Scientist: A phenylalanine in one strand of this target, ribosome-binding factor A from an Elusimicrobiota bacterium, offers its backbone to our nanobody. Both chains are numbered sequentially, without an antibody scheme.

Target: MISRRLERVNELLLREIANFVLENQPPDTGLLTFTSVKTTDDLMSARVFYSVLGSDAEKTRAAEALNGMKYDLTRSMRRLESLRRIPVLEFVWDETPERAARINELIQRIHTEEPPPPAPRRRKRPEGQ

Starting nanobody: QVKLQESGGGLVQPGGSLRLSCASSVPLSSINNLGWYRQAPGKQRELVAGIFSNGNTRYADSVKGRFTISRDDAKNTVFLQMNSLTTEDTAVYYCNAYIFEGRQGLQYWGQGTQVTVSS

A model of the two together, with the target as the first chain:
């Protein structure tokens, strides 16, 4: 069971991280989505779950870009009044199947050359390359 | 569940203009950021323009100065004004919404609208 304080920290970090990264996203990193944040009970570290719509090369570049942004991202978050200390961030690929299905039909089906728009259905084509 | 519906695509000559619309089934104030993406045949989907809840915008370098993203909260609609179009702008254009639902971030996509720039 997760405390209300920890829930609020996770929500705050998710919003701040997503806003920072989406405004500063480098080229050729595919489509980054931040799905959730899980902070440890002592607030010393946080796992930031993300997914990437794109090629394997774009997924690799996205992971590198996220790690390269950690310092500036942490510095930008120091203005958060509800945190005395910013947790150490670890970016983790989100493997949750239901999120993949909701985005769509996108993940497995983006592996087609013509990813379908979100619609009530289930994904499966490889990315178009 | 958020539904997005694009409209305004079509065939246009080089140098022409189009205005795309994206109608949202939820108030735009409930969406963290909205964007337009495009995908040309054989290419990956790429960002064209984004608008964030704080009003900031972002554009792909290839469209800066030619395209403008805007929103009309009263109509629950996001627009993309596309001027000085070239054949390189030919693509399916998709509307996207990124929303926080509790502790989760979720993306929603429209079905896309075709833009074709040719003589």
């Amino acid at each position: 069971m997760i405390s209300r304080r920890l829930e609020r920290v996770n929500e705050l970090l998710l919003r701040e991280i997503a806003n920072f990264v989406l405004e500063n996203q480098p080229p050729d990193t595919g489509l980054l989505t931040f799905t959730s944040v899980k902070t440890t009970d002592d607030l010393m570290s946080a796992r930031v779950f993300y997914s990437v719509l794109g090629s394997d090369a774009e997924k690799t570049r996205a992971a590198e870009a996220l790690n390269g942004m950690k310092y500036d991202l942490t510095r930008s978050m120091r203005r958060l009044e509800s945190l005395r200390r910013i947790p150490v961030l670890e970016f983790v690929w989100d493997e949750t199947p239901e999120r993949a299905a909701r985005i769509n039909e996108l993940i497995q089906r983006i592996h087609t050359e013509e990813p379908p728009p979100p619609a009530p259905r289930r994904r499966k084509r490889p990315e178009g390359q | 569940q958020v539904k997005l519906q694009e409209s305004g695509g079509g065939l246009v000559q080089p140098g022409g203009s189009l205005r795309l619309s994206c109608a949202s089934s939820v108030p735009l104030s409930s969406i963290n950021n909205l964007g337009w993406y495009r995908q040309a045949p054989g290419k990956q989907r790429e960002l064209v323009a984004g608008i964030f809840s704080n009003g900031n915008t972002r554009y792909a370098d290839s469209v800066k100065g030619r395209f403008t993203i805007s929103r009309d909260d009263a109509k629950n609609t996001v627009f993309l004004q596309m001027n000085s179009l070239t054949t390189e702008d030919t693509a399916v254009y998709y509307c996207n919404a990124y929303i926080f639902e509790g502790r989760q971030g979720l993306q929603y996509w429209g079905q896309g609208t075709q833009v074709t720039v040719s003589s």

Colleague: That is the target's Phe34, hydrogen-bonded to the binder's Tyr98. The site spans strands and a neighboring helical face bearing Leu14, Ala18 and Leu22. Every structure and outcome here is computed, and none is measured.

Scientist: Take the binder's Glu101→Arg and Gly105→Ala, in CDR3. Glu101 has no steady contact, while Gly105 pairs backbone to backbone with the target's Thr35.

Colleague: This candidate is predicted to be severely damaging, with no reliable pose. A methyl group may crowd the backbone pairing, but either replacement could be responsible.

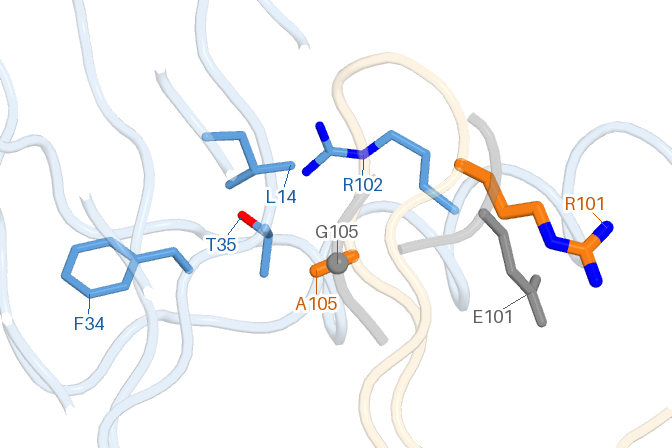
Gly105→Ala and Glu101→Arg with target Leu14, Phe34 and Thr35, showing old side chains in gray, new ones in orange and target residues in blue. These views use one predicted model apiece and draw its polar contacts as dashes; only those that persist from model to model count as bonds in the text.

Scientist: What about Asn32→Phe in CDR1? The asparagine hydrogen-bonds to the target's Asn19.

Colleague: That is computed to be favorable, and becomes the incumbent, our best so far. The pose shifts, and the ring lies against the target's Ala18, Asn19 and Leu22. Covering this largely nonpolar patch probably outweighs the lost hydrogen bond.

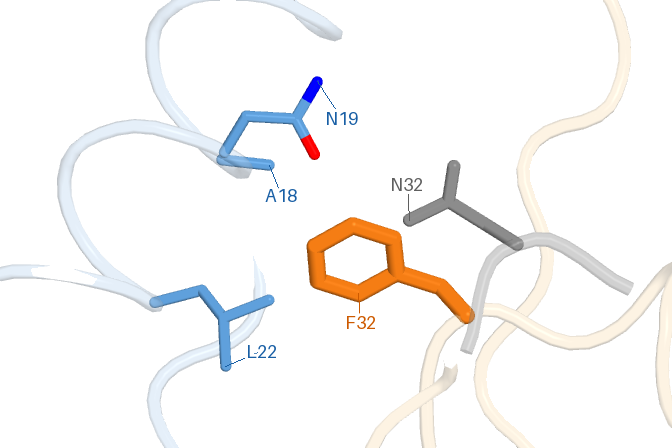
Asn32→Phe with target Ala18, Asn19 and Leu22.

Scientist: And Tyr108→Thr, at a CDR3 position without steady target contact?

Colleague: It is predicted to be very damaging. Threonine makes no steady contact either, though the pose moves and the binder's Asn54 leaves the target's Leu22. The contacts offer no clear explanation.

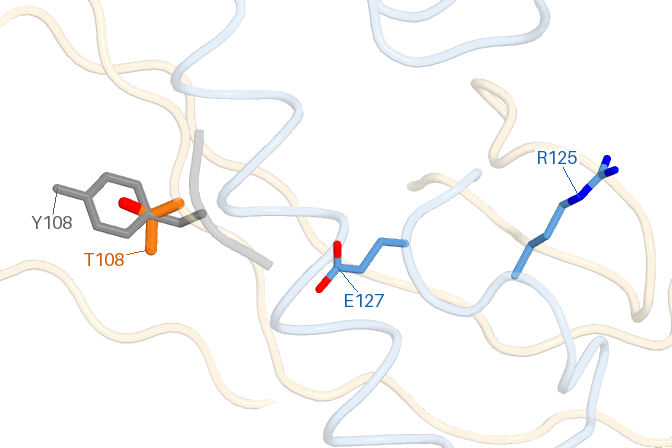
Tyr108→Thr with target Arg125 and Glu127.

Scientist: Consider Asn33→Gln, Phe52→Arg, Arg103→Tyr and Leu106→Ala together. On the target, Asn33 grazes Leu31 through Thr33, CDR2's Phe52 rests on Leu22 and Leu31, and Arg103 meets Glu7. Leu106 has no steady partner.

Colleague: The set is predicted to be advantageous and carries forward. In a shifted pose, Tyr103 spreads over the target's Ile2, Glu7, Asn10 and Glu11. Gln33 brushes Leu22, Arg52 skims Asn19, Leu22 and Glu23, and Ala106 just reaches Thr33. Broader coverage may help, but no single replacement can take the credit.

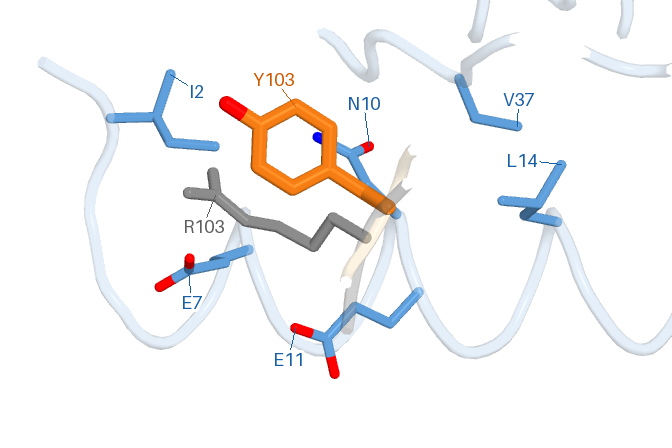
Arg103→Tyr with target Ile2, Glu7, Asn10 and Glu11.

Scientist: How do Tyr98→Trp and Tyr103→Phe fare? Besides its bond to the target's Phe34, Tyr98 touches Leu22 and Thr33. Tyr103 has the contacts you just described.

Colleague: The pair is computed to be strongly unfavorable. Phe103 keeps the same partners, while Trp98 adds contact with the target's Ala18 but loses the backbone hydrogen bond. That loss is a plausible cause, though it isn't isolated.

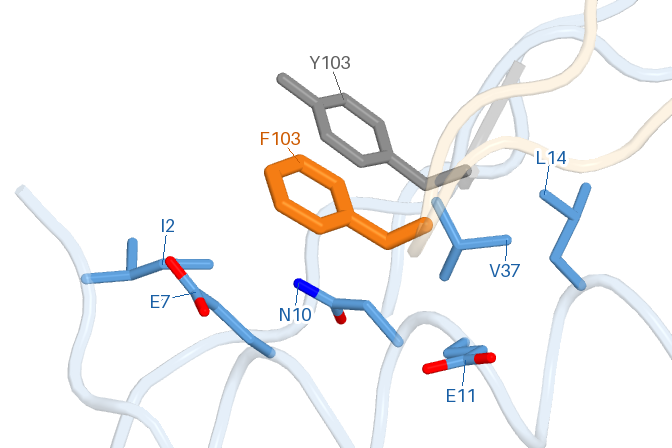
Tyr103→Phe with target Ile2, Glu7, Asn10 and Glu11.

Scientist: Suppose we take Gln104→Asn and Tyr108→His. Gln104 lightly touches the target's Leu14, Thr35 and Ser36, and Tyr108 has no steady partner.

Colleague: These are computed to be favorable, and both enter the incumbent. Their own contacts are unchanged, but the pose adjusts and framework Gln44 meets the target's Ser55. That leaves the gain largely unexplained.

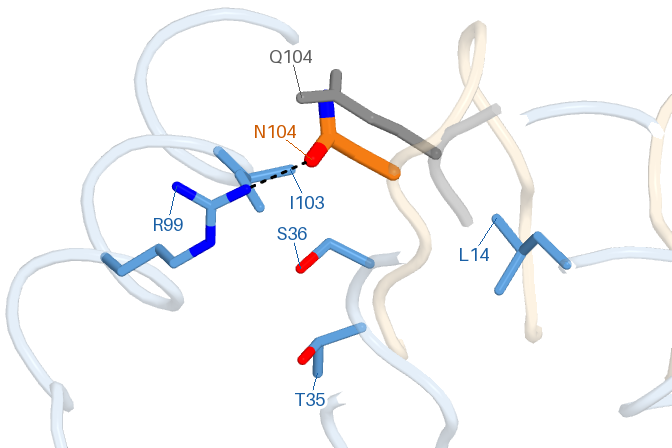
Gln104→Asn with target Leu14, Thr35 and Ser36.

Scientist: What of Phe32→Ile with Gly105→Asn? The ring covers the target's Ala18, Asn19 and Leu22, and the glycine pairs with Thr35.

Colleague: The candidate is predicted to be highly damaging, and yields no trustworthy pose. Isoleucine may cover the helix poorly, or asparagine may crowd the strand.

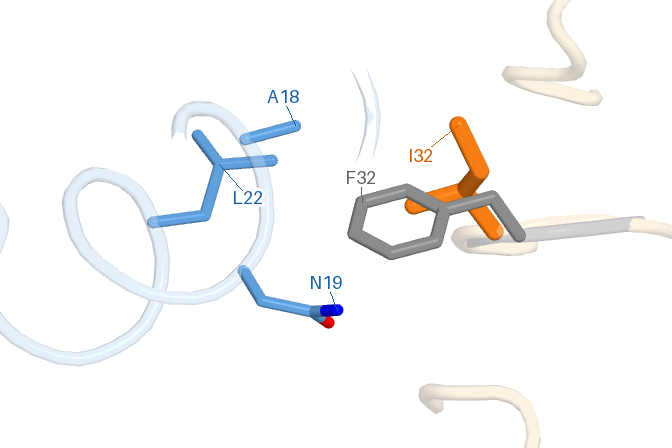
Phe32→Ile, laid onto the earlier design's pose, with target Ala18, Asn19 and Leu22.

Scientist: Take Phe100→Leu and Gly102→Arg in CDR3. Phe100 sits against the target's Leu14, Arg15 and Ala18, and Gly102's backbone hydrogen-bonds to Arg15.

Colleague: Together they are computed to be markedly unfavorable. Arg102 forms salt bridges with the target's Glu7 and Glu11, but the Arg15 bond goes, and Leu100 misses Ala18. The new charge pairs apparently cannot make up for the altered fit.

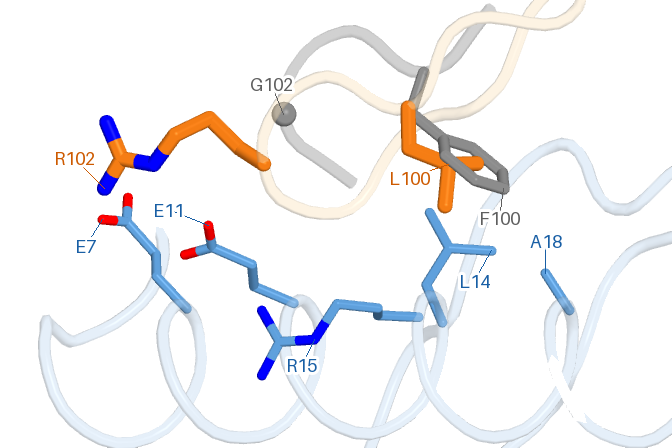
Phe100→Leu and Gly102→Arg with target Glu7, Glu11, Leu14, Arg15 and Ala18.

Scientist: And Arg52→Ser with Asn104→Asp? In the incumbent, Arg52 hydrogen-bonds to the target's Asn19 and forms a salt bridge with Glu23. Asn104 grazes Leu14, Thr35 and Ser36.

Colleague: This is predicted to be very damaging. Ser52 touches only the target's Leu22, and the binder's Asn56 loses its bond to Glu23. Asp104 keeps the same light contacts. The lost polar bonds may matter, but this pair cannot separate the effects.

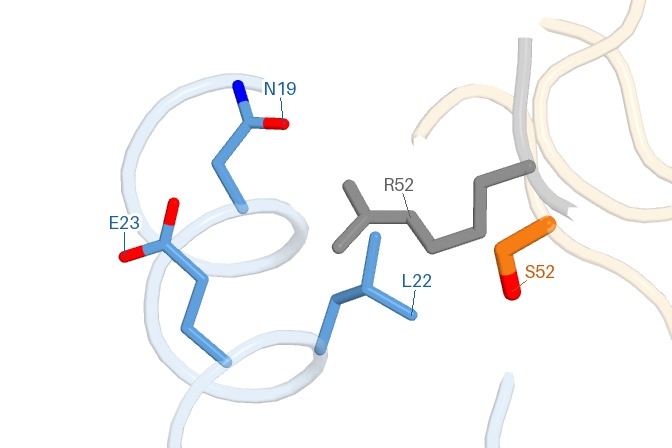
Arg52→Ser with target Asn19, Leu22 and Glu23.

Scientist: What does Tyr103→Ser do? That ring lies across the target's Ile2, Glu7, Asn10 and Glu11.

Colleague: It is predicted to be tolerated, about level with the incumbent, which keeps tyrosine. Serine gives up the target's Ile2 but hydrogen-bonds to Glu7 and still touches Asn10 and Glu11. This polar patch seems not to require a ring.

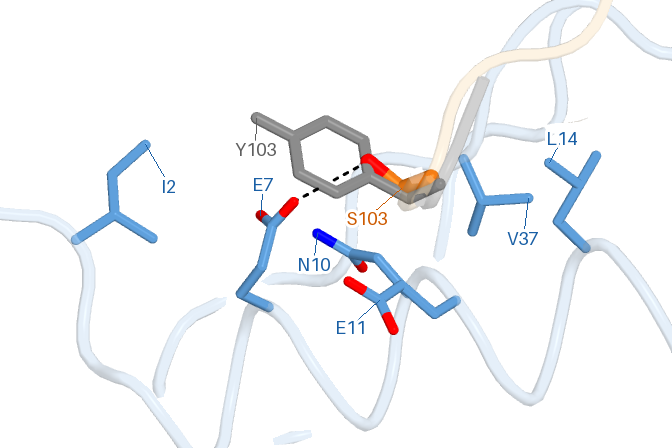
Tyr103→Ser with target Ile2, Glu7, Asn10 and Glu11.

Scientist: How about Phe100→Leu alone, where the ring meets the target's Leu14, Arg15 and Ala18?

Colleague: Even alone, it is computed to be strongly unfavorable. Leucine again misses the target's Ala18, and the binder's Gly102 loses its bond to Arg15. The ring probably both fills this surface and positions the loop.

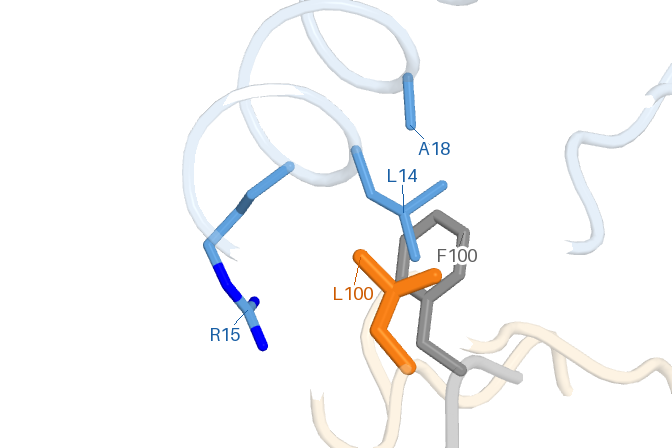
Phe100→Leu with target Leu14, Arg15 and Ala18.

Scientist: Consider Gln107→Trp in CDR3. The glutamine rests against the target's Leu31 and Thr33, hydrogen-bonding to the latter.

Colleague: That replacement is predicted to be severely damaging. Tryptophan only skims the target's Thr33 and Ser51, and in the shifted pose Arg52 loses its bonds to Asn19 and Glu23. The bulky ring seems a poor substitute for a slim amide against this strand.

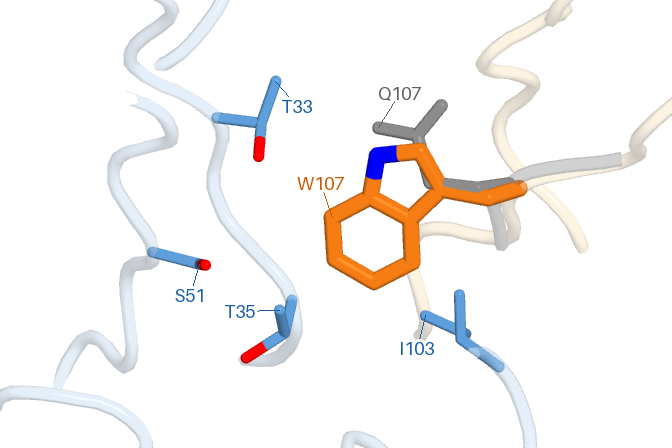
Gln107→Trp, with the old binder laid onto the new pose, beside target Thr33, Thr35 and Ser51.

Scientist: And Asn104→Asp by itself? The asparagine only brushes the target's Leu14, Thr35 and Ser36.

Colleague: It is computed to be sharply unfavorable, so the earlier pair's result needn't stem from Ser52. Aspartate has the same neighbors, but the pose shifts and the binder's Gly102 loses the target's Arg15. With shape nearly unchanged, negative charge is a likely culprit, though the local contacts don't show why.

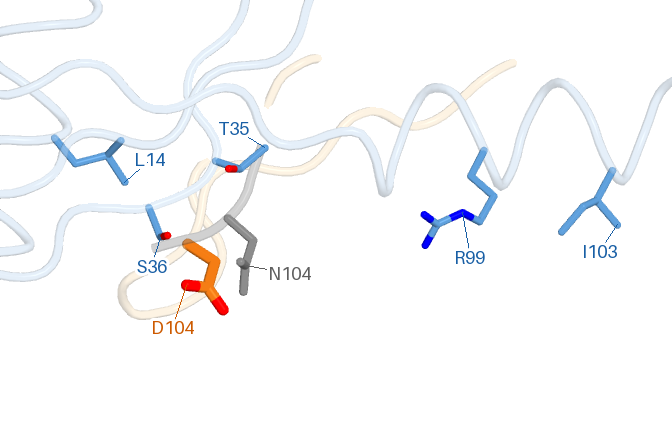
Asn104→Asp with target Leu14, Thr35 and Ser36.

Scientist: What happens with Gly102→Tyr, whose glycine backbone bonds to the target's Arg15?

Colleague: The change is predicted to be highly damaging. Tyrosine hardly reaches the target's Glu11, and the Arg15 bond disappears, as it does with arginine here. The loop may need a backbone shape that glycine adopts most easily.

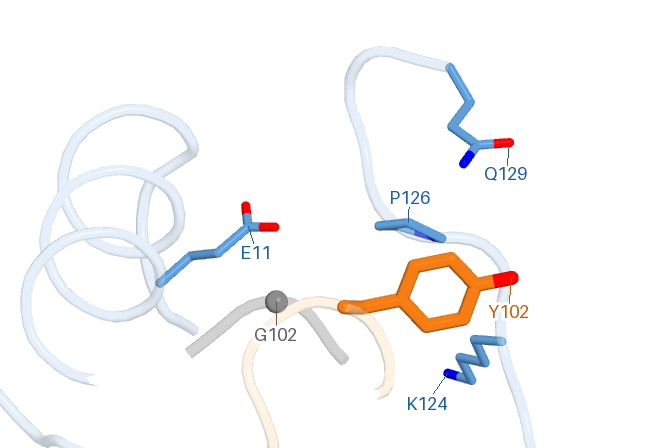
Gly102→Tyr with target Glu11, Lys124, Pro126 and Gln129.

Scientist: Take Phe100→Met, replacing the ring on the target's Leu14, Arg15 and Ala18.

Colleague: Methionine is computed to be very unfavorable. Like leucine, it keeps the target's Leu14 and Arg15, misses Ala18 and costs Gly102 its hydrogen bond. Being hydrophobic appears insufficient without the ring's breadth.

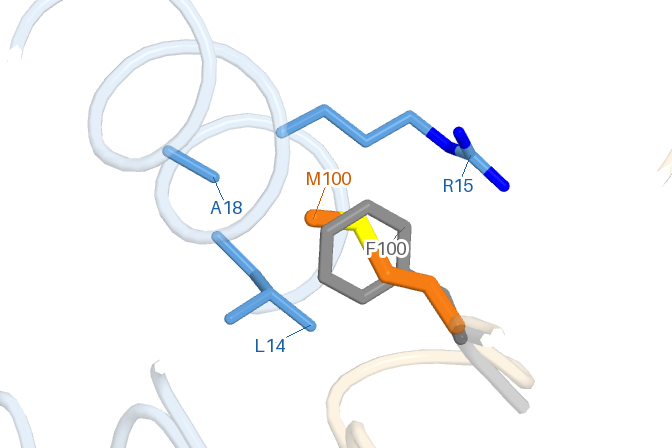
Phe100→Met with target Leu14, Arg15 and Ala18.

Scientist: And Asn56→Gly with Gly105→Ser? Asn56, in CDR2, hydrogen-bonds to the target's Glu23, and Gly105 pairs with Thr35.

Colleague: The combination is predicted to be heavily damaging. Ser105 keeps the pairing and adds a bond to the target's Phe34 backbone, but Gly56 has no steady contact. The pose shifts, breaking bonds to the target's Asn19 and Arg15. Either replacement could be disturbing the fit.

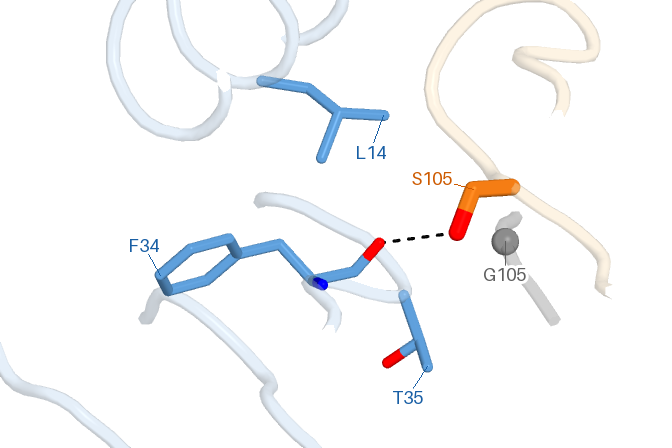
Gly105→Ser with target Leu14, Phe34 and Thr35.

Scientist: Which design comes out best overall?

Colleague: The incumbent carrying Asn32→Phe, Asn33→Gln, Phe52→Arg, Arg103→Tyr, Gln104→Asn, Leu106→Ala and Tyr108→His. It is predicted to be far better than the start, with a confidently modelled interface.

Its sequence: QVKLQESGGGLVQPGGSLRLSCASSVPLSSIFQLGWYRQAPGKQRELVAGIRSNGNTRYADSVKGRFTISRDDAKNTVFLQMNSLTTEDTAVYYCNAYIFEGYNGAQHWGQGTQVTVSS

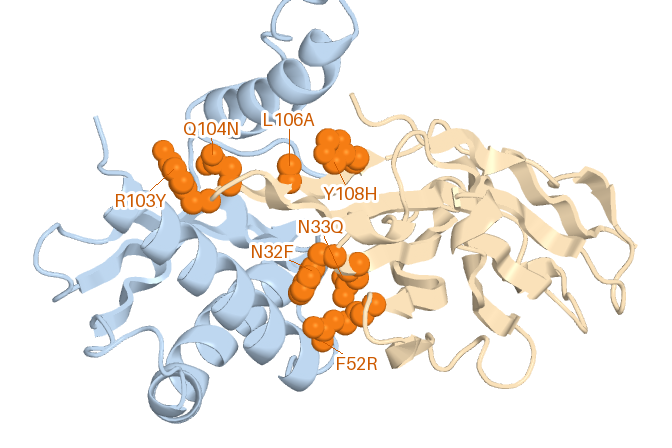
The whole final complex, with the target pale blue, the binder pale orange and side chains that differ from the start as orange spheres.

Scientist: So what does this target want from a binder?

Colleague: The predictions favor aromatic rings on its helical face: Phe32 over the target's Ala18, Asn19 and Leu22, and Phe100 over Leu14, Arg15 and Ala18. Along the strand, they favor hydrogen bonds from the binder's Tyr98, Gly105 and Gln107 to the target's Phe34, Thr35 and Thr33, respectively. Gly102 reaches the target's Arg15 through its backbone. The binder's Arg52 and Asn56 supply polar partners for Glu23, though their separate worth is unresolved, and position 103 accepts tyrosine or serine.

They argue against leucine or methionine at binder position 100, bulk at 102 or 107, aspartate at 104 and threonine at 108. Glycine is the safer choice at 105, although every replacement there comes with a second change.